Biochemist: Which surface of the target, a bacterial UPF0033 domain-containing protein, does this nanobody cover?

The target sequence is MTAQTDPQLDTANITPDYNLEIFGESCPYPAVATLEAMESLKKGEILEVVTDCGQSINNIPPDARNHGYTMLSIEQNGPHIRYLIRR

The starting nanobody is EVQLVESGGGLVQPGGSLRLSCAASGFIFRRYVMGWFRQAPGQEREFVALIRRGDGITDYEDSAKGRFTISRDNAKNTVYLQMNSLKPEDTGVYFCAAALIISRNAEHYAYWGQGTQVTVSS

Structure prediction before any mutation:
């Protein structure tokens, strides 16, 4: 298991370069869209993804890991989940 | 095949108005941020306006604020740009474009139309 990231430090100081908002779509589309959007970023750029699909937690984090991206933050805000992902 | 087809351009006097339309096909329109860019001869394409999917929140370059209105109709797969109080510096070819992420950067837009000419001249 990897070293635990301190979410308070990561969340407080991270400003995303770009945003992807996905509401009202069926899973797994948020994960598909996230991977497609990440391909348009340059190395080191940070994407904020916000979606109302609760099941995305089972797809987006593993997808990021499998593609070598860094998951900087995952936050649940009511019905929405917010991800910060670095290319 | 993805297509974005702009229409509504033309010649207009300063202070006039034009309404641009962009008909989209070949992709799921509601899933994309739609944007308008313009290009004067010898210049790079410049961001004009975008409209988010979902909530429909808009963003405009500074000179367009208060004069231009971007809107979309997901049922018709069409995005619009209402341009009021037109100035000579608005002259150029206007392009409709589609992207997944919210960005003013043309490099992030995957699909582009062929453009429609807008000329504002006395």
């Amino acid at each position: 298991m990897t070293a635990q990231t301190d979410p308070q430090l990561d969340t407080a100081n991270i400003t995303p370069d770009y945003n992807l908002e996905i509401f009202g779509e069926s899973c797994p589309y948020p994960a598909v869209a996230t991977l497609e959007a990440m391909e348009s970023l340059k190395k080191g750029e940070i994407l904020e993804v916000v979606t109302d699909c609760g099941q995305s937690i089972n797809n987006i984090p593993p997808d990021a890991r499998n593609h070598g991206y860094t998951m900087l933050s995952i936050e649940q805000n009511g019905p929405h989940i917010r991800y910060l992902i670095r290319r | 095949e993805v297509q974005l087809v702009e229409s509504g351009g033309g010649l207009v006097q300063p202070g006039g108005s034009l309404r641009l339309s962009c008909a989209a096909s070949g992709f799921i329109f509601r899933r994309y941020v739609m944007g308008w860019f313009r290009q004067a001869p010898g210049q790079e394409r410049e961001f004009v306006a975008l409209i988010r999917r979902g909530d429909g929140i808009t963003d405009y370059e500074d000179s367009a604020k208060g004069r231009f209105t971007i809107s979309r109709d997901n049922a018709k797969n069409t995005v619009y740009l209402q341009m009021n109080s037109l100035k000579p510096e608005d002259t150029g070819v206007y392009f409709c474009a589609a992207a997944l992420i919210i960005s003013r950067n043309a490099e992030h837009y995957a699909y582009w139309g062929q453009g429609t000419q807008v000329t504002v001249s006395s």

Structural biologist: It covers a target strand carrying Tyr18, Asn19 and Glu21, a loop with Glu25, and a helical face from Tyr29 to Ser40. Numbering is sequential along each chain, without an antibody scheme. The structures and all effects on binding are a prediction model's presumably reasonable guesses, and none is measured.

Biochemist: What happens with His108 to Phe, in the binder's CDR3?

Structural biologist: His108 rests against the target's Tyr18. The mutant ranks far worse than the start and has no reliable pose, which suggests that an aromatic ring alone is not enough here.

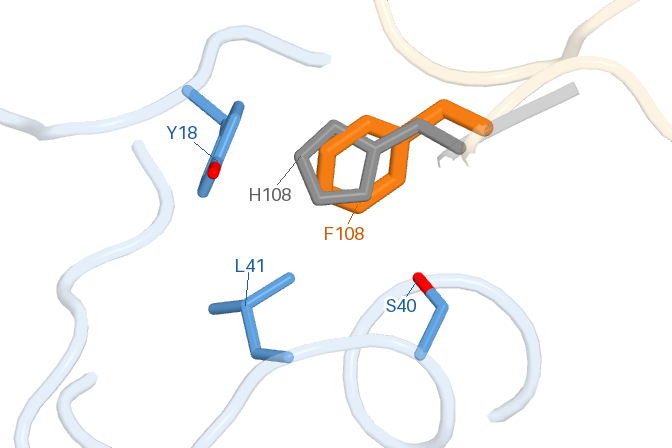
His108 to Phe, with the old side chain gray, the new one orange, and target Tyr18, Ser40 and Leu41 blue. Dashes in these pictures mark polar contacts in a single prediction; the description keeps to bonds found in a majority of the models.

Biochemist: And His108 to Asp?

Structural biologist: This replaces the same ring beside Tyr18, and predicted affinity falls sharply. The binder cannot be placed with confidence; a short, charged side chain probably substitutes poorly for that ring.

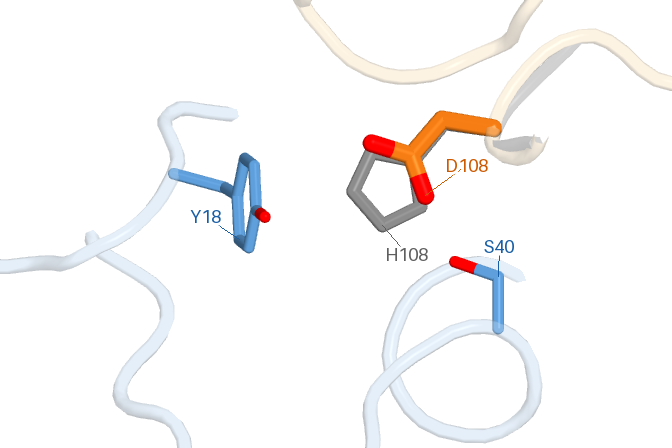
His108 to Asp, overlaid on the earlier pose, near target Tyr18 and Ser40.

Biochemist: What about Leu100 to Ser together with Ile101 to Lys?

Structural biologist: In CDR3, Leu100 touches target Glu36, and Ile101 touches Tyr18 and Ala37. The pair ranks far worse, with no dependable pose. Lost hydrophobic packing is plausible, but I cannot separate the two changes.

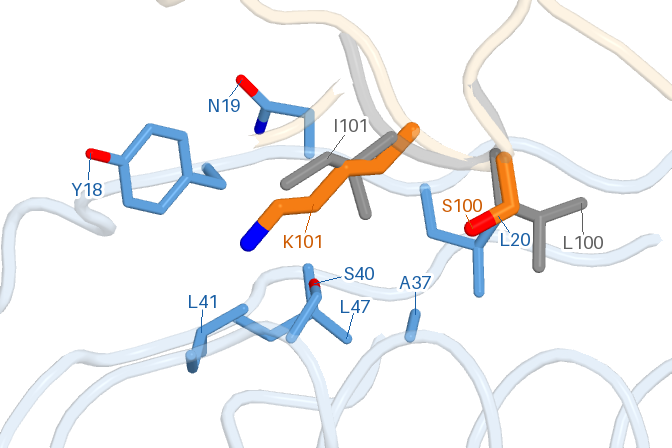
Leu100 to Ser and Ile101 to Lys, overlaid on the earlier pose, near target Tyr18, Leu20 and Ala37.

Biochemist: And Leu100 to Tyr alone?

Structural biologist: Without leucine against target Glu36, predicted affinity falls. The pose is uncertain, though the larger ring may fit poorly against the helix.

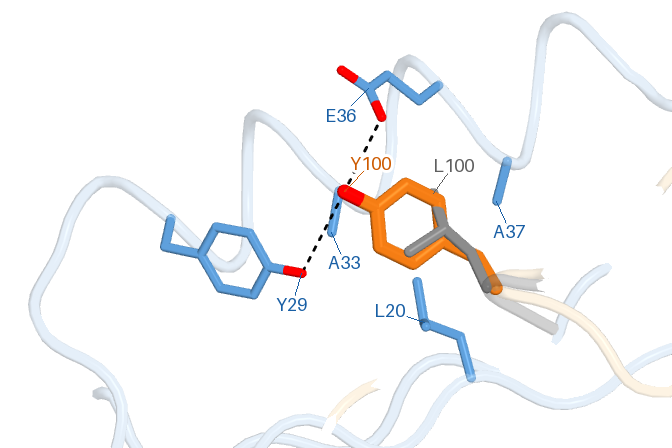
Leu100 to Tyr beside target Tyr29, Ala33, Glu36 and Ala37.

Biochemist: How does Ile102 to Asn fare?

Structural biologist: Ile102, also in CDR3, lies against target Asn19 and Glu21 and pairs backbone to backbone with Asn19. This mutant ranks far better and becomes the running best. Asn102 keeps the pairing, packs against Tyr18 and Asn19, and adds hydrogen bonds to Asn19's backbone and side chain. Elsewhere, binder Arg52 gains packing with Glu21, while Ile101 leaves target Ala37. The amide likely satisfies polar groups on the strand that isoleucine cannot.

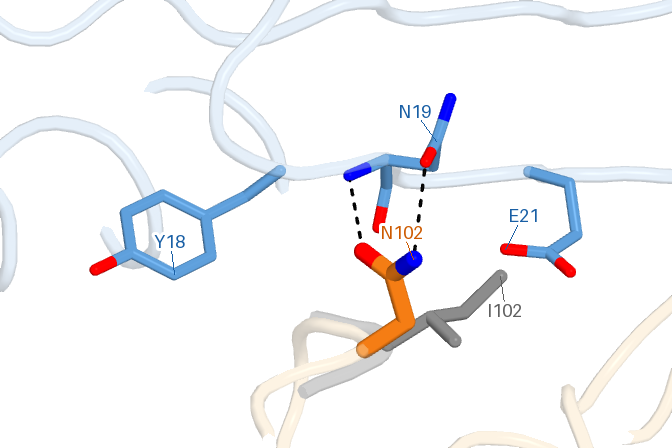
Ile102 to Asn with target Tyr18, Asn19 and Glu21.

Biochemist: On that background, what does His108 to Leu do?

Structural biologist: It removes the ring lying on target Tyr18, and predicted affinity drops steeply. No convincing pose emerges. With Phe and Asp also losing, I infer that histidine's combination of shape and polarity matters.

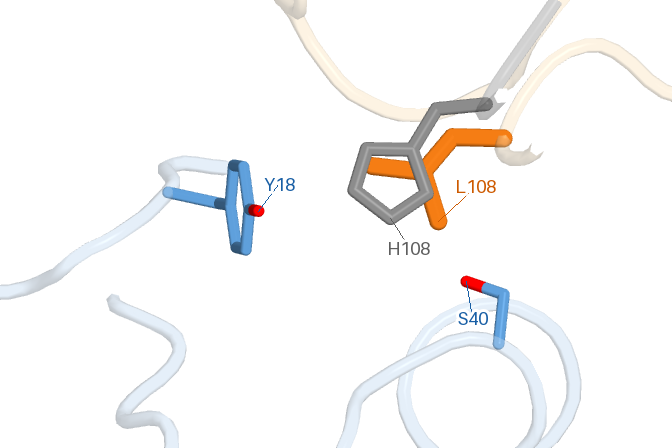
His108 to Leu near target Tyr18 and Ser40.

Biochemist: What about Gly54 to Thr in CDR2, with Asn105 to Tyr in CDR3?

Structural biologist: Gly54 only grazes target Glu21, and Asn105 has no consistent contact. The mutant ranks better, so both changes carry forward. Thr54 brushes Glu21 and Phe23, Tyr105 brushes Tyr18, and binder Arg53 gains a backbone hydrogen bond and a salt bridge to Glu21. CDR2 may be better seated, but neither change can take the credit alone.

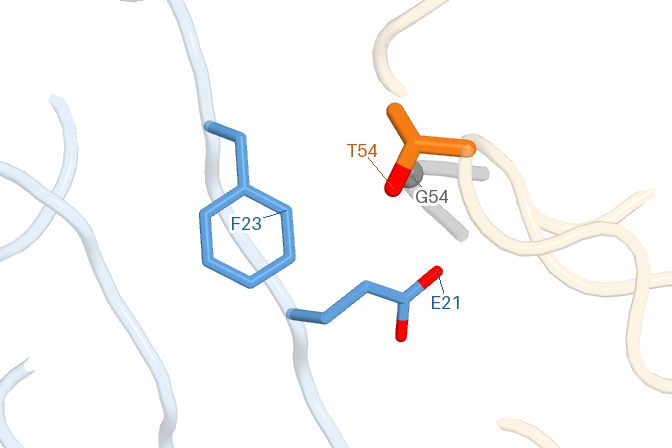
Gly54 to Thr beside target Glu21 and Phe23.

Biochemist: And Arg30 to Asn with Asn102 to Phe?

Structural biologist: Arg30, in CDR1, forms a salt bridge with target Glu25, while Asn102 touches Tyr18 and hydrogen-bonds to Asn19's backbone. Predicted affinity falls a long way, and the pose is unresolved. Losing either the charge or the amide could be responsible.

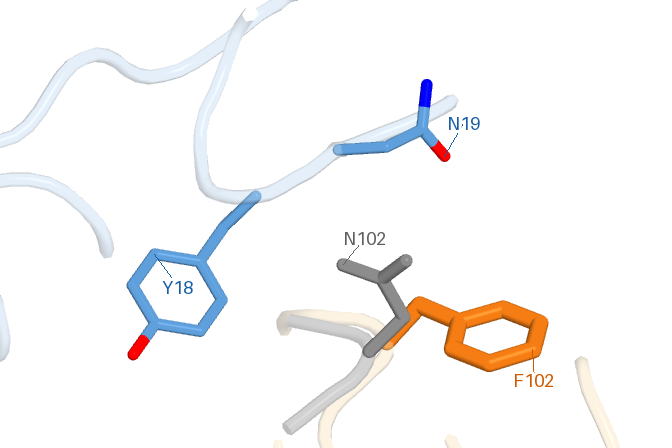
Asn102 to Phe with target Tyr18 and Asn19.

Biochemist: What does Arg52 to Lys do in CDR2?

Structural biologist: Arg52 lies against target Asn19 and Glu21, with a hydrogen bond to the first and a salt bridge to the second. The mutant ranks worse. Lysine keeps both bonds but loses the Asn19 packing. Binder Arg53 loses its backbone bond to Glu21, although Asn102 shows backbone pairing with Asn19 again. Arginine's broad, flat tip probably spans the two target residues better.

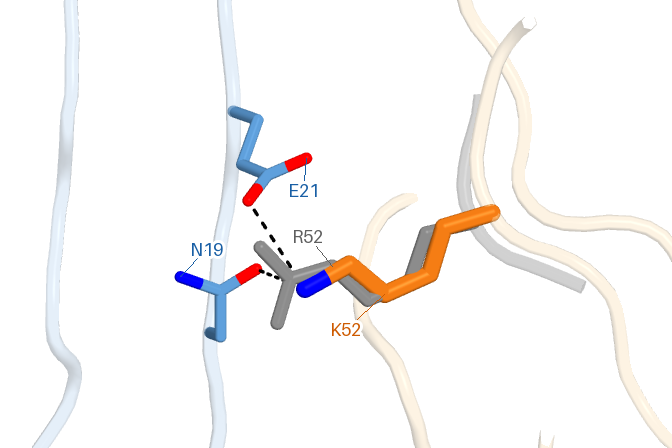
Arg52 to Lys with target Asn19 and Glu21.

Biochemist: And Arg31 to Val, in CDR1?

Structural biologist: Arg31 leans on target Glu25 and Tyr29 and pairs its charge with Glu25. There is a large fall in predicted affinity. Valine retains only the Glu25 packing, and CDR2 loses some contacts with Glu21, though binder Leu100 now reaches Ala33. Both length and charge seem useful here.

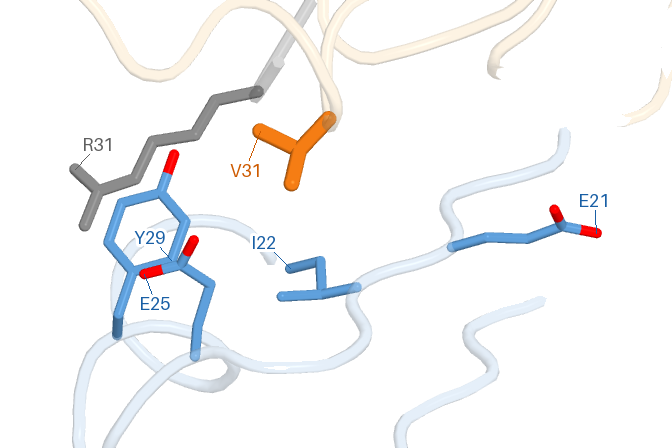
Arg31 to Val near target Glu21, Glu25 and Tyr29.

Biochemist: How about Thr54 to Tyr with His108 to Thr?

Structural biologist: Thr54 skims target Glu21 and Phe23. In the running best, His108 touches Tyr18 and Ser40 and hydrogen-bonds to Ser40's backbone. The mutant ranks far worse. Tyr54 packs against Glu21, Ile22 and Phe23 and bonds to Glu25, but Thr108 keeps only Tyr18, and binder Arg52 and Arg53 lose contacts with Glu21. Replacing histidine may outweigh the added contacts, consistent with the other changes at 108, though this pair does not isolate it.

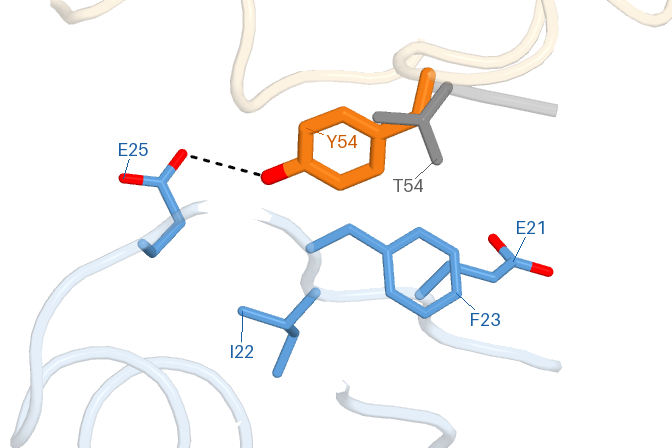
Thr54 to Tyr with target Glu21, Ile22, Phe23 and Glu25.

Biochemist: What happens with Arg31 to Tyr?

Structural biologist: Giving up the arginine on target Glu25 and Tyr29 sends predicted affinity far down, with no trustworthy pose. As with valine, the missing positive charge is a likely cause.

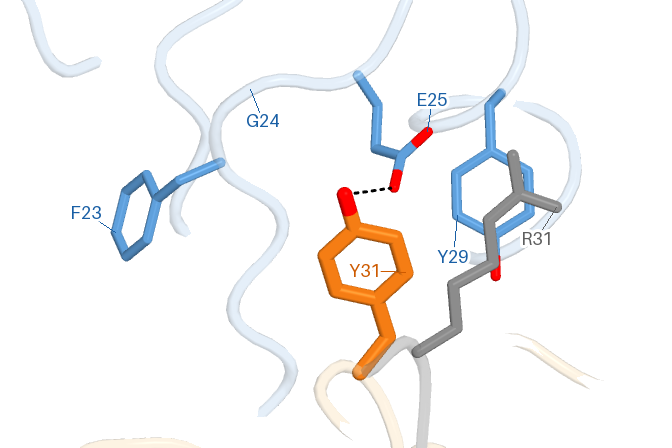
Arg31 to Tyr near target Phe23, Glu25 and Tyr29.

Biochemist: And its neighbour, Arg30 to Gln?

Structural biologist: Arg30 makes the other salt bridge to target Glu25. This mutant ranks worse. Glutamine finds no lasting contact, and CDR2's bonds shift, with Arg53 losing its bridge to Glu21. A neutral amide apparently cannot replace the charge.

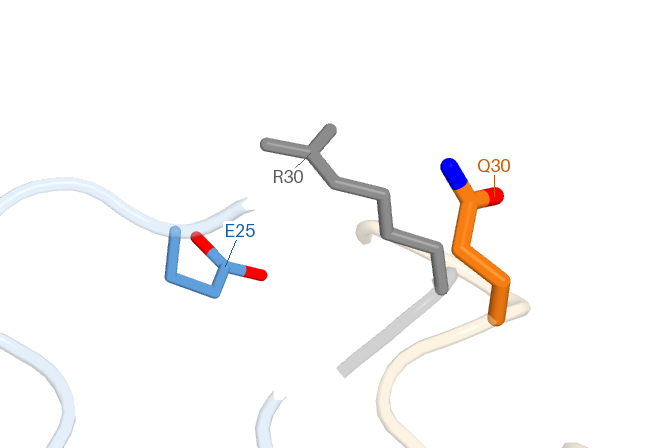
Arg30 to Gln beside target Glu25.

Biochemist: What about Arg52 to Thr?

Structural biologist: That replaces the arginine spanning target Asn19 and Glu21, and predicted affinity falls heavily. Threonine makes no stable contact, and binder Arg53 also loses bonds to Glu21. Lysine's smaller loss suggests that reach and charge supply much of what this position needs.

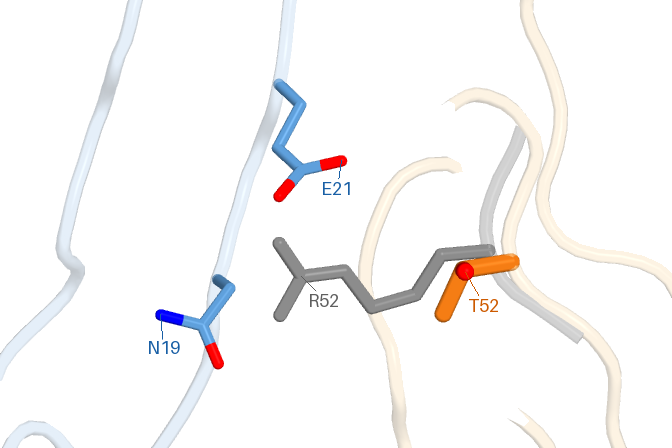
Arg52 to Thr with target Asn19 and Glu21.

Biochemist: And Arg30 to His?

Structural biologist: The bridge to target Glu25 is again at stake, and the mutant ranks worse. Histidine scarcely reaches Glu25, and binder Arg52 and Arg53 lose contacts with Glu21. Being shorter and mostly neutral, it probably shares glutamine's limitation.

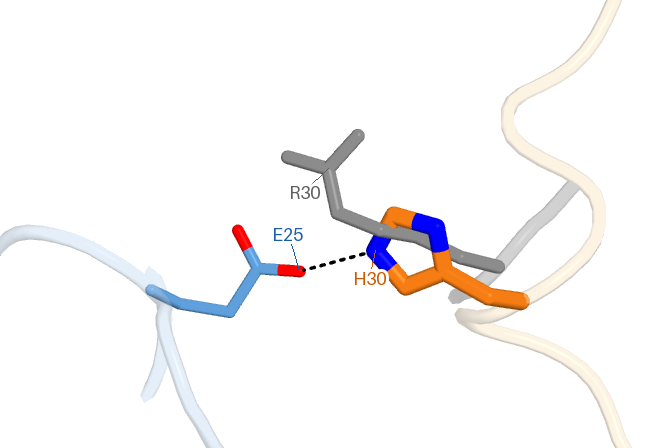
Arg30 to His beside target Glu25.

Biochemist: What does Arg53 to Asn do?

Structural biologist: Arg53 engages target Glu21 through packing, a salt bridge and hydrogen bonds involving each residue's backbone. Predicted affinity rises, making this the running best. Asn53 keeps only the hydrogen bonds, and Arg52 loses its Glu21 packing. However, the backbones of binder Thr54 and Asp55 now bond to Glu21, and Thr54 packs against it. The smaller residue may let CDR2 settle around the carboxylate.

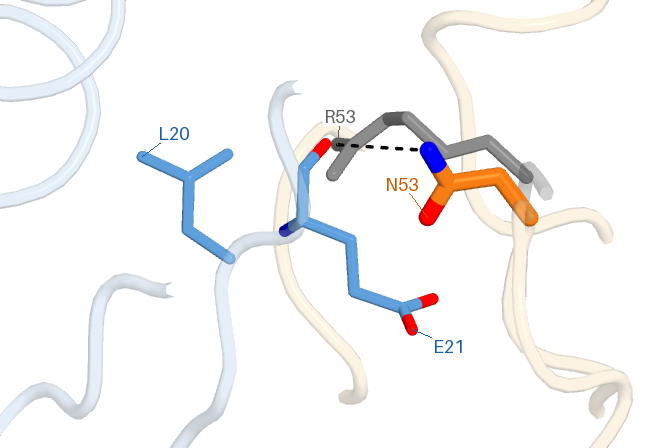
Arg53 to Asn with target Leu20 and Glu21.

Biochemist: And Leu100 to Arg with His108 to Asp?

Structural biologist: Leu100 contacts target Glu36, and His108 contacts Tyr18 and Ser40. The mutant ranks far worse and lacks a reliable pose. Asp108 alone is very costly in the starting design, so this says little about Arg100.

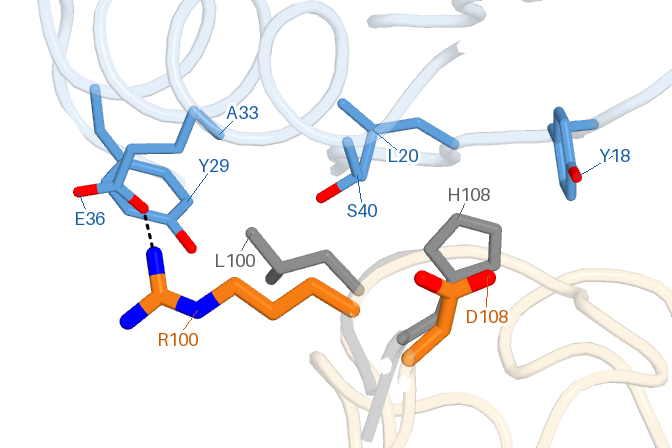
Leu100 to Arg and His108 to Asp near target Tyr18, Glu36 and Ser40.

Biochemist: Which design is best overall?

Structural biologist: The one combining Arg53 to Asn, Gly54 to Thr, Ile102 to Asn and Asn105 to Tyr. It ranks far better than the start, with a confidently predicted interface.

Its sequence is EVQLVESGGGLVQPGGSLRLSCAASGFIFRRYVMGWFRQAPGQEREFVALIRNTDGITDYEDSAKGRFTISRDNAKNTVYLQMNSLKPEDTGVYFCAAALINSRYAEHYAYWGQGTQVTVSS

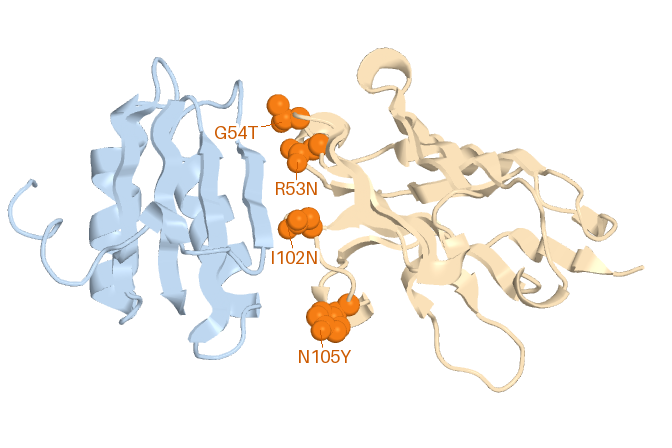
The final complex, with the target pale blue, the binder pale orange, and side chains that differ from the start as orange spheres.

Biochemist: So what does this target want from a binder?

Structural biologist: The predictions favor arginines at binder positions 30 and 31 for target Glu25, and at 52 for Asn19 and Glu21. Along the target strand, they favor compact hydrogen-bonding residues: Asn102 against Asn19, and Asn53 in a loop whose backbone holds Glu21. Thr54 and Tyr105 are supported only as a pair. Leu100 against Glu36, Ile101 against Tyr18 and especially His108 against Tyr18 and Ser40 are worth keeping, though Ile101 is never changed alone. The predictions argue against removing the charge at 30, 31 or 52, putting tyrosine at 100, or making 108 acidic or purely hydrophobic.